Biochemist: The target is 7,8-dihydroneopterin aldolase from Nitriliruptoria: MGAGDRIELVGLRAYGRHGVQPEEHTRGQPFVVDVTLSVDLRGAGASDALRDTVDYGALADRVRAAITDTRFDLIEALAEHVAGLALDEPRVEEASVRVAKPHAPVPADVGEVAVSVTRSRESAS

The starting nanobody, numbered sequentially along its chain, is: QVQLQESGGGLVQPGGSLRLSCAASGSTSSILLYGWYRQPPGKQREWVATIFLGGSTQYADSVKGRFAISRDNAKNTVYLQMNDLKPEDTAVYYCNALWPTIYSWGQGTQVTVSS

Predicted structure:
């Protein structure tokens, strides 16, 4: 196990239509997603071989597509979906996902609304 | 602990149909969602479909209108009905399940679409 090794996708921004309010469905809004992958990077670092690491470019494209091409009522569900996409990669042992609505239509004066989830892979036996 | 076993794969001609099953055992009352993923030959695994505890579903664009995910909670089983199969659907299909904070994965079932 790579002692705390991680791959981070930070600040992935795209427009989506997630939310329960009618204007969220019709106009959409930006979402910002951060994904942190717990992955043993020692093999890739030693080999300098692309096949030994997570294809984080492809993952970023899949996360962007998830923001734009799905529609959930709750950003908790979007975060869960993104976590599942991340853990689809066999090398990923744990994924932490933060989904933020920087312009959420809430009555309070908050800077943003965000949820974070952390999910892991069951160890193979 | 949740264990998953896929079945129902096989060889099918283009345009045909298959129904995949994924039986869950162990701590099955804690399962919150199921998903299907696939790994085409020589390619990375890709997401296919998800079904949430409340019954809502999501699909990859490449399978929308052709595939349907469903679950039978009494049997602790998730299904993937695959219609109008294409050579591009050839892959090992894997199910997964989320139980509280842990995803478990099955070992896969081969689907081959070839004339």
């Amino acid at each position: 196990m790579g002692a705390g090794d991680r791959i981070e996708l930070v600040g992935l921004r795209a427009y989506g239509r997630h939310g329960v309010q009618p204007e969220e469905h019709t106009r959409g809004q930006p979402f910002v997603v951060d994904v942190t992958l717990s992955v043993d990077l020692r093999g890739a670092g030693a080999s300098d071989a692309l096949r030994d690491t997570v294809d984080y470019g492809a993952l970023a494209d899949r996360v962007r597509a998830a923001i734009t091409d799905t529609r959930f009522d709750l950003i908790e569900a979007l975060a869960e979906h993104v976590a599942g996409l991340a853990l689809d990669e066999p090398r990923v042992e744990e994924a932490s996902v933060r989904v933020a609505k920087p312009h959420a239509p809430v009555p309070a004066d908050v800077g943003e609304v965000a949820v974070s989830v952390t999910r892991s892979r069951e160890s193979a036996s | 602990q949740v264990q998953l076993q896929e079945s129902g794969g096989g060889l099918v001609q283009p345009g045909g149909s298959l129904r995949l099953s994924c039986a869950a055992s162990g701590s099955t009352s804690s399962i919150l969602l199921y998903g299907w993923y696939r790994q085409p030959p020589g390619k990375q695994r890709e997401w296919v479909a998800t079904i949430f505890l409340g019954g809502s579903t999501q699909y990859a664009d490449s399978v929308k209108g052709r595939f349907a995910i469903s679950r039978d909670n009494a049997k602790n089983t998730v299904y993937l009905q695959m219609n109008d199969l294409k050579p591009e659907d050839t892959a090992v299909y894997y199910c997964n399940a989320l139980w509280p904070t842990i995803y478990s994965w099955g070992q896969g079932t081969q689907v081959t679409v070839s004339s």

Structural biologist: Every structure and outcome here comes from computational prediction, with nothing measured in an assay.

Biochemist: The first candidate is I102->G, in the nanobody's CDR3. How does it fare?

Structural biologist: It is predicted to diminish binding sharply. I102 rests against the target's E122, and with glycine the complex cannot be placed reliably. Removing the side chain probably costs that packing and makes the loop floppier.

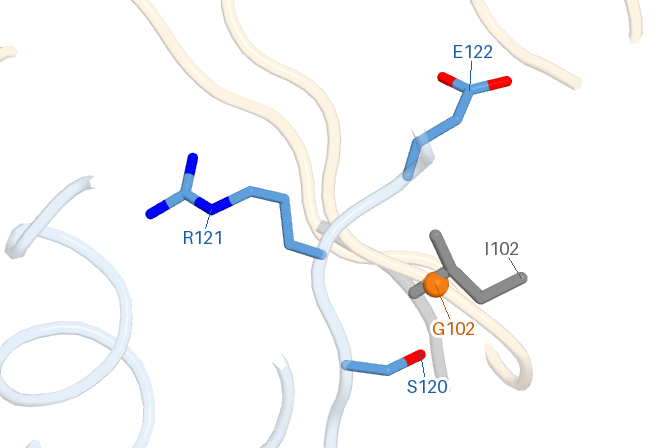
I102->G overlaid on the earlier pose near target S120, R121 and E122, with old side chains gray, new ones orange and target residues blue. In every panel, a dashed line is a polar contact in that particular model; some don't hold up in repeat predictions, and the text doesn't count them.

Biochemist: What about I102->L together with S104->N, also in CDR3?

Structural biologist: The pair underperforms badly in silico. In the baseline, our best design so far, I102 packs against target E122 and S104 hydrogen-bonds to it. No dependable pose remains, and although both swaps alter E122's neighbors, their effects cannot be separated.

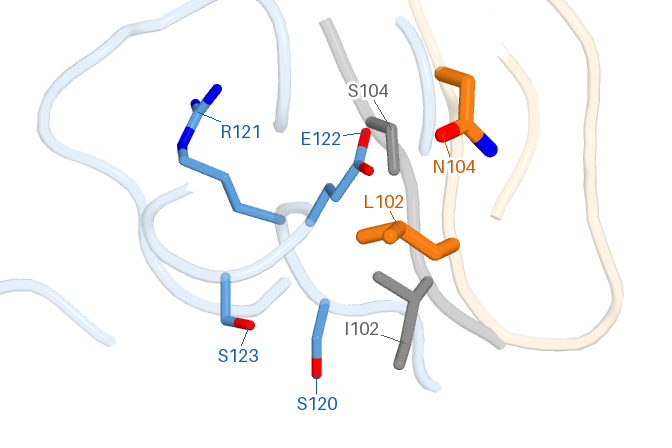
I102->L and S104->N beside target residues S120 to S123.

Biochemist: And Y103->F, which removes a hydroxyl from CDR3?

Structural biologist: That is predicted to boost binding greatly, and it becomes the baseline. Tyrosine hydrogen-bonds to the side chain and backbone of target E80. Phenylalanine gives up those bonds, keeps the packing against G84, L87 and R119, and adds A83, while its backbone still pairs with S120 and E122. I infer that this largely nonpolar patch between helix and strand suits a plain ring better than a hydroxyl that must shed water.

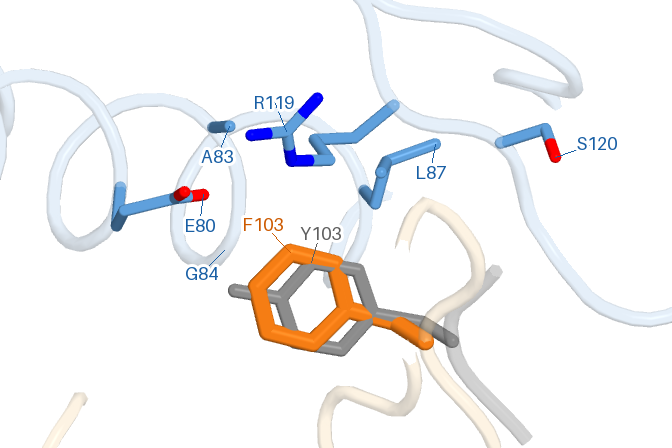
Y103->F among target E80, A83, G84, L87, R119 and S120.

Biochemist: Suppose we combine L98->T and F103->A in CDR3.

Structural biologist: Predicted binding is greatly diminished, with no trustworthy pose. L98 only grazes target E80 and R119, whereas F103 covers A83, G84, L87 and R119. Losing the ring is the likelier cause, though neither swap appears alone.

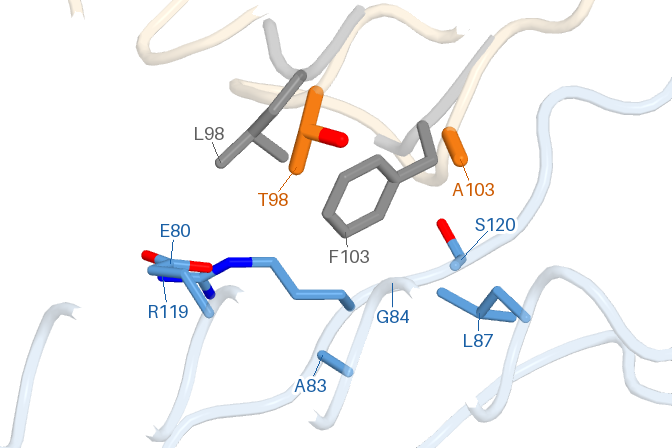
F103->A and L98->T overlaid on the earlier pose near target E80, A83, G84, L87 and R119.

Biochemist: How about T50->D in CDR2 with P100->S in CDR3?

Structural biologist: This candidate underperforms heavily in silico and has no convincing placement. T50 just brushes target H81, and P100 brushes R119, so the contacts explain little. A new charge or a looser loop could be responsible.

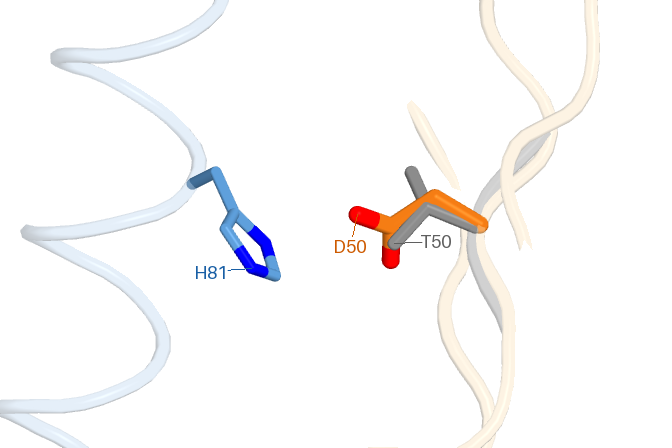
T50->D overlaid on the earlier pose near target H81.

Biochemist: What happens with L33->I in CDR1 plus F103->S?

Structural biologist: Together they are predicted to diminish binding severely, leaving the pose uncertain. L33 makes only glancing contact with target E80. I suspect position 103 more, since a small polar serine cannot cover the surface around L87, but the pairing prevents proof.

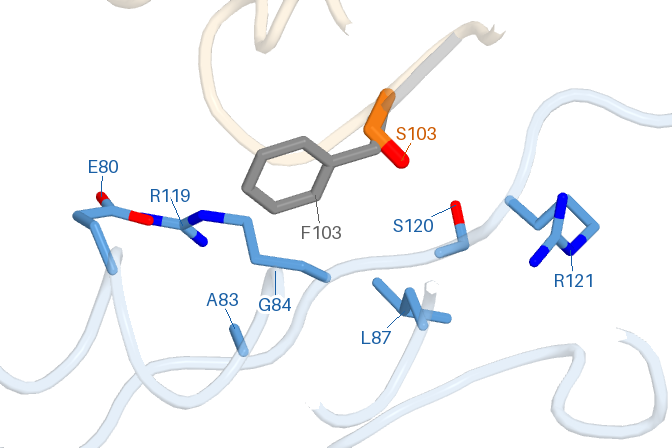
F103->S overlaid on the earlier pose near target A83, G84, L87 and R119.

Biochemist: What does S104->V do by itself?

Structural biologist: It underperforms by a wide margin in silico. Serine hydrogen-bonds to target E122 and packs against it, while valine hardly reaches it. Binder F103 also loses its backbone bond to E122, and a new contact between I102 and target R121 does not compensate. Valine seems to offer this glutamate neither a polar partner nor much surface.

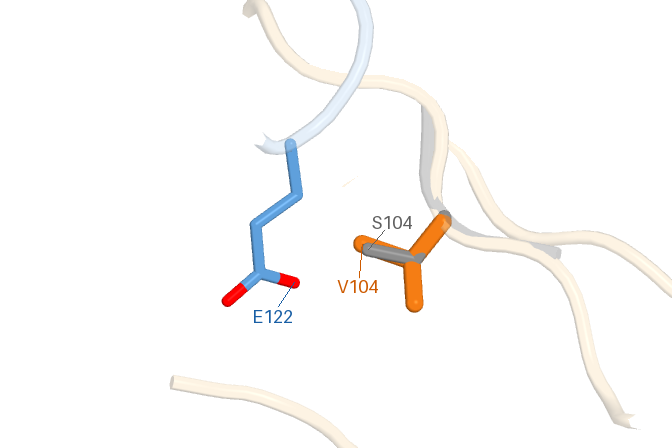
S104->V beside target E122.

Biochemist: Next is T101->F with S104->A, both in CDR3.

Structural biologist: They are predicted to diminish binding steeply, and no reliable complex emerges. T101 lies against target R119 and pairs its backbone with S120, while S104 hydrogen-bonds to E122. A bulky ring might disturb the pairing, and alanine has no hydroxyl, so either could contribute.

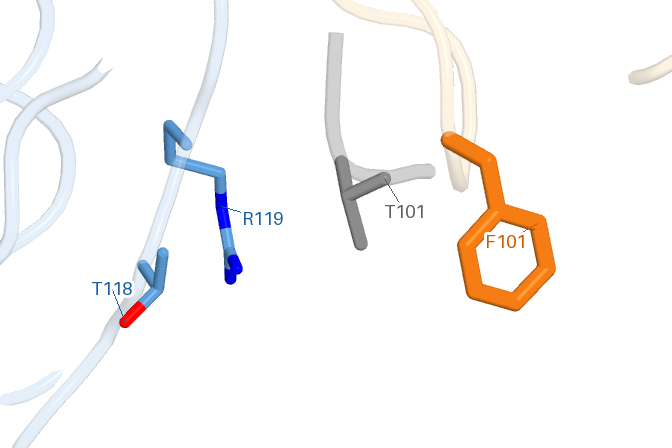
T101->F overlaid on the earlier pose near target T118 and R119.

Biochemist: And T101->D alone?

Structural biologist: It outperforms the baseline in silico and replaces it, with F103 retained. Aspartate keeps the packing against target R119 and the backbone bond to S120, while binder I102 and W105 gain contact with target R121. A negative charge plausibly suits this arginine-bearing strand, although no salt bridge to D101 is modelled.

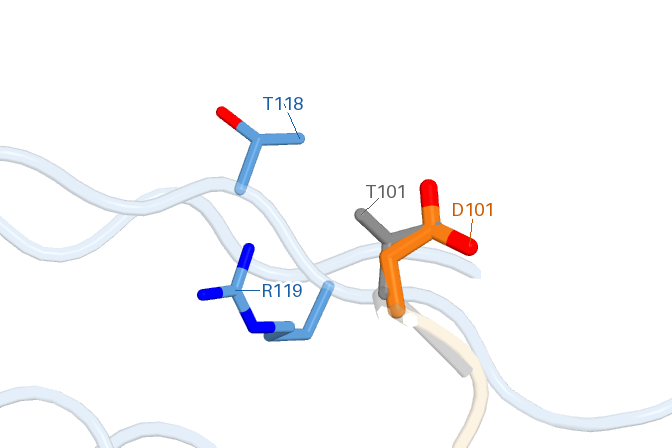
T101->D beside target T118 and R119.

Biochemist: What of F52->I in CDR2 combined with F103->E?

Structural biologist: That combination underperforms drastically in silico, without a credible pose. Binder F52 packs against target F72 and A77, and F103 sits on the helix at A83, G84 and L87. Putting a charge on that nonpolar patch looks costly, but the isoleucine may share the blame.

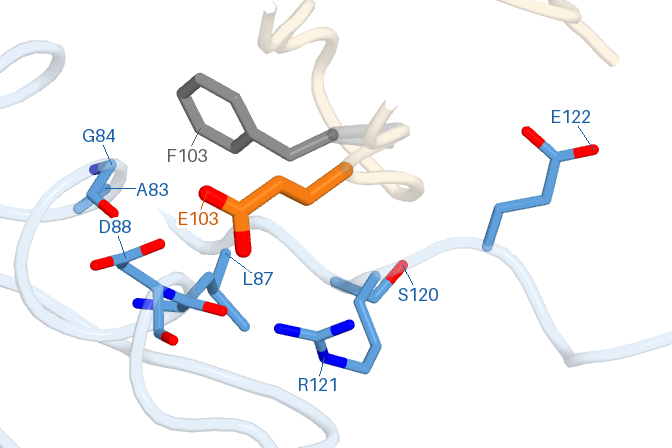
F103->E overlaid on the earlier pose near target A83, G84, L87 and D88.

Biochemist: How does F52->L do alongside S104->Y?

Structural biologist: The pair is predicted to boost binding, so both swaps join the baseline. Leucine keeps the contact with target F72 but loses A77. Tyrosine packs against target E122 in place of serine's hydrogen bond, and binder W105 loses contact with R121. The broad ring may make up for the lost bond, but the contacts do not clearly explain the gain, and neither swap can take sole credit.

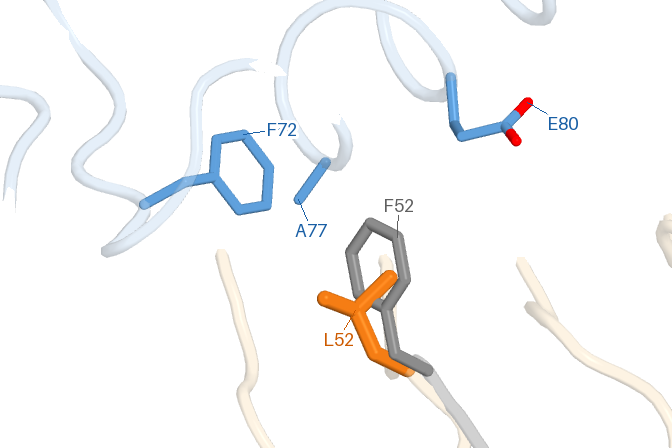
F52->L near target F72, A77 and E80.

Biochemist: Then what about Y104->V?

Structural biologist: It underperforms in silico. Both side chains pack against target E122, and binder L98 even gains contact with E80. Valine has now lost to both serine and tyrosine here, perhaps because its branched, wholly nonpolar side chain makes a poor neighbor for glutamate.

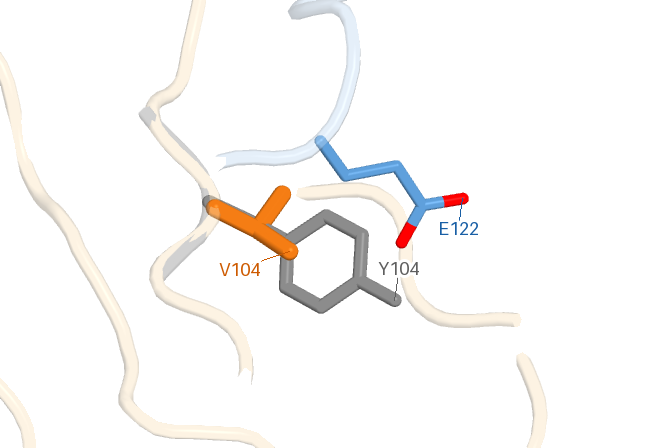
Y104->V beside target E122.

Biochemist: Consider F103->W with Y104->S.

Structural biologist: Predicted binding diminishes dramatically, and the pose becomes unreliable. The baseline has F103 against target A83, G84, L87 and R119, and Y104 against E122. Serine at 104 supports a pose in earlier baselines, so I suspect tryptophan is too large for the space at 103, though it is not tested alone.

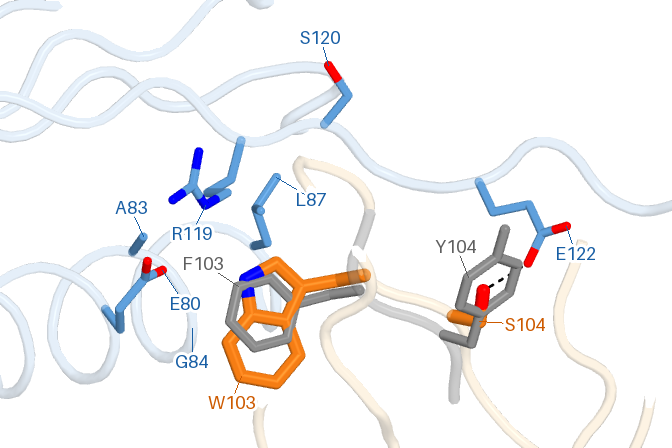
F103->W and Y104->S near target A83, G84, L87, R119 and E122.

Biochemist: And L98->Y together with I102->L?

Structural biologist: This one underperforms severely in silico, with no well-defined complex. L98 skims target E80 and R119, while I102 packs against R121 and E122. Tyrosine may crowd the helix, or leucine's different branching may not fit. Both candidates carrying L102 lose their pose, but each has a second swap.

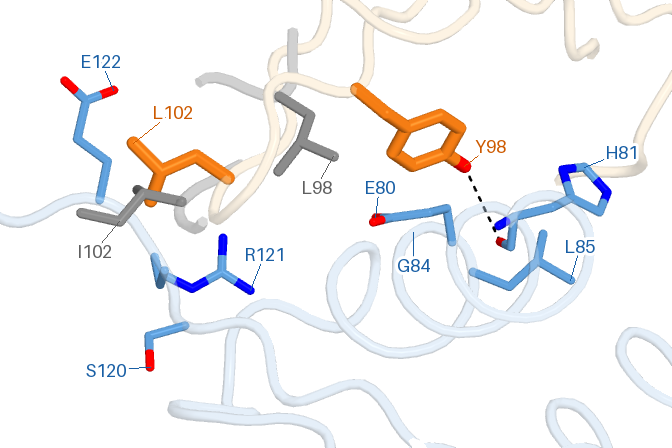
L98->Y and I102->L near target E80, H81, G84, R121 and E122.

Biochemist: What does F103->R give?

Structural biologist: It is predicted to diminish binding strongly, and no dependable pose survives. This single swap isolates position 103. Arginine replaces the ring on target A83, G84 and L87 with a flexible, charged chain next to the target's own R119, probably a mismatch in both shape and charge.

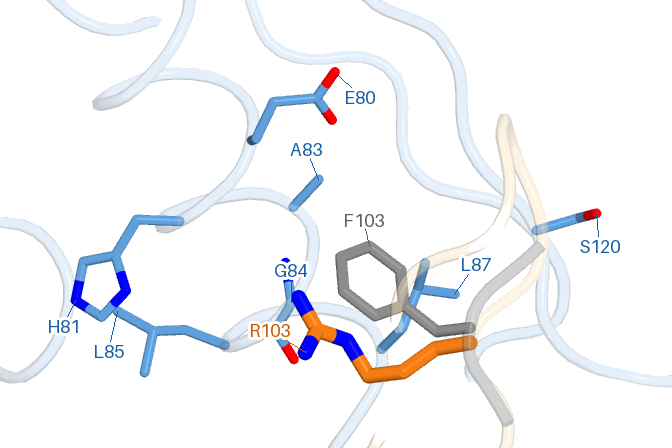
F103->R overlaid on the earlier pose near target E80, A83, G84 and L87.

Biochemist: How about I102->V?

Structural biologist: It performs about level with the baseline in silico, so isoleucine stays. Valine preserves the packing against target R121 and E122. Given the glycine result, a side chain branched close to the backbone may be enough, with isoleucine's extra carbon adding little.

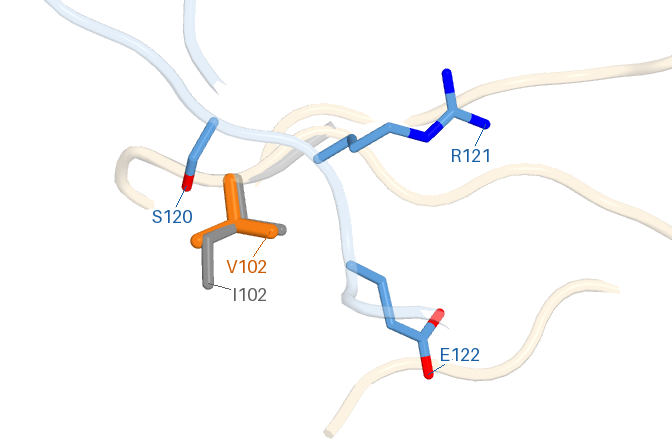
I102->V beside target S120, R121 and E122.

Biochemist: What if the aspartate becomes an amide, D101->N?

Structural biologist: That is predicted to diminish binding. Asparagine keeps the backbone bond to target S120 and even hydrogen-bonds to R119, where aspartate simply packs. Since aspartate beats both neutral residues, threonine and asparagine, its charge probably matters more than an added hydrogen bond.

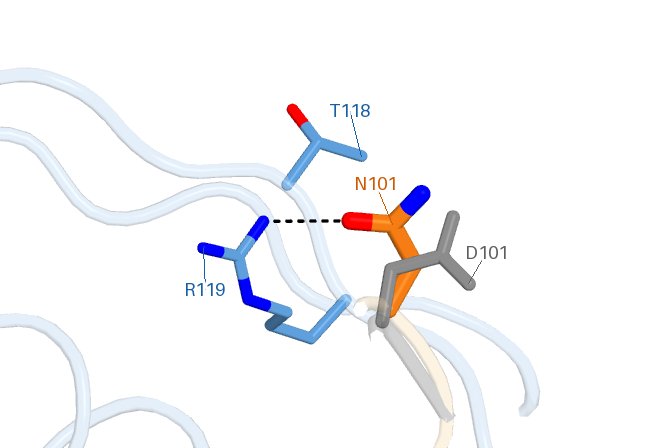
D101->N beside target T118 and R119.

Biochemist: And L52->Q with I102->K?

Structural biologist: The candidate underperforms in silico, so neither swap is kept. Glutamine still touches target F72, and lysine touches E122 but loses R121. Binder Q58 loses target R71, while binder Q44 gains a hydrogen bond to D55 and W105 regains R121. A polar group against F72 or a positive charge near R121 could each explain the drop.

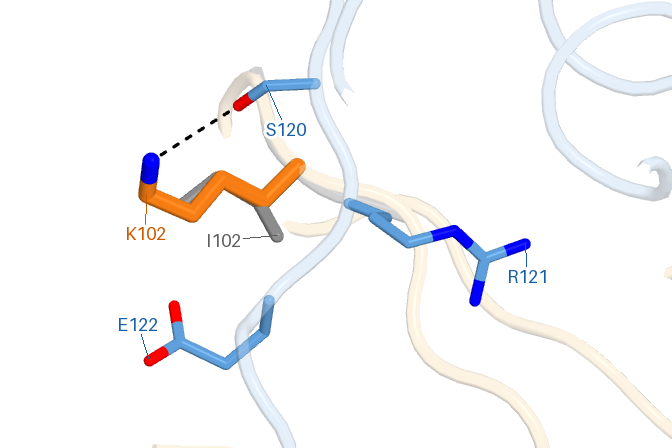
I102->K beside target S120, R121 and E122.

Biochemist: Which design comes out best overall?

Structural biologist: The one carrying F52->L, T101->D, Y103->F and S104->Y. It far outperforms the starting nanobody in silico, and its interface is predicted with confidence.

Its sequence is: QVQLQESGGGLVQPGGSLRLSCAASGSTSSILLYGWYRQPPGKQREWVATILLGGSTQYADSVKGRFAISRDNAKNTVYLQMNDLKPEDTAVYYCNALWPDIFYWGQGTQVTVSS

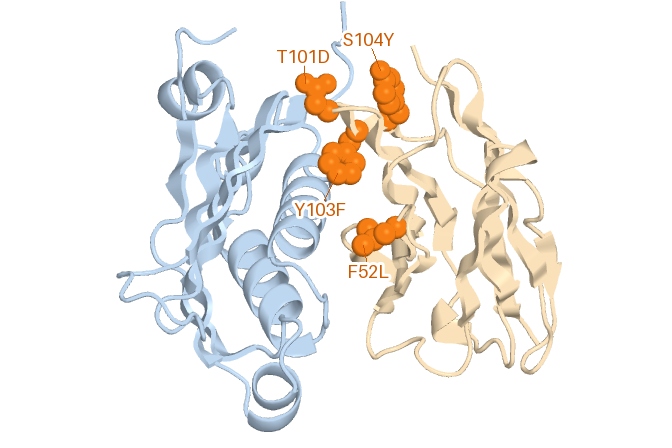
The final complex, with the target pale blue, the binder pale orange and side chains that differ from the start as orange spheres.

Biochemist: So what does this target want from a binder?

Structural biologist: The predictions favor a CDR3 lying along the target's strand from R119 to R121, with the backbones of binder residues 101 and 103 bonded to S120. They favor phenylalanine at 103 against target A83, G84 and L87, aspartate at 101 beside R119, and isoleucine or valine at 102 against R121 and E122. Tyrosine at 104 beside E122 and leucine at 52 on F72 are favored as a pair.

The framework supplies much of the remaining modelled interface, though no swap tests it. Binder Y37 hydrogen-bonds to the backbone of target G84, R45 forms a salt bridge with D88, and Q44 hydrogen-bonds to R62. Binder W47 covers target T70, H81 and L85, and W105 covers L87 and D88. In CDR2, Q58 lies along the target's loop from T70 to F72.

The predictions argue against glycine at 102, valine at 104, losing the charge at 101, and arginine or tyrosine at 103. Small, acidic or larger residues at 103 also look unfavorable, though they appear only in paired swaps. Above all, the predictions favor matching shape and charge over simply adding hydrogen bonds.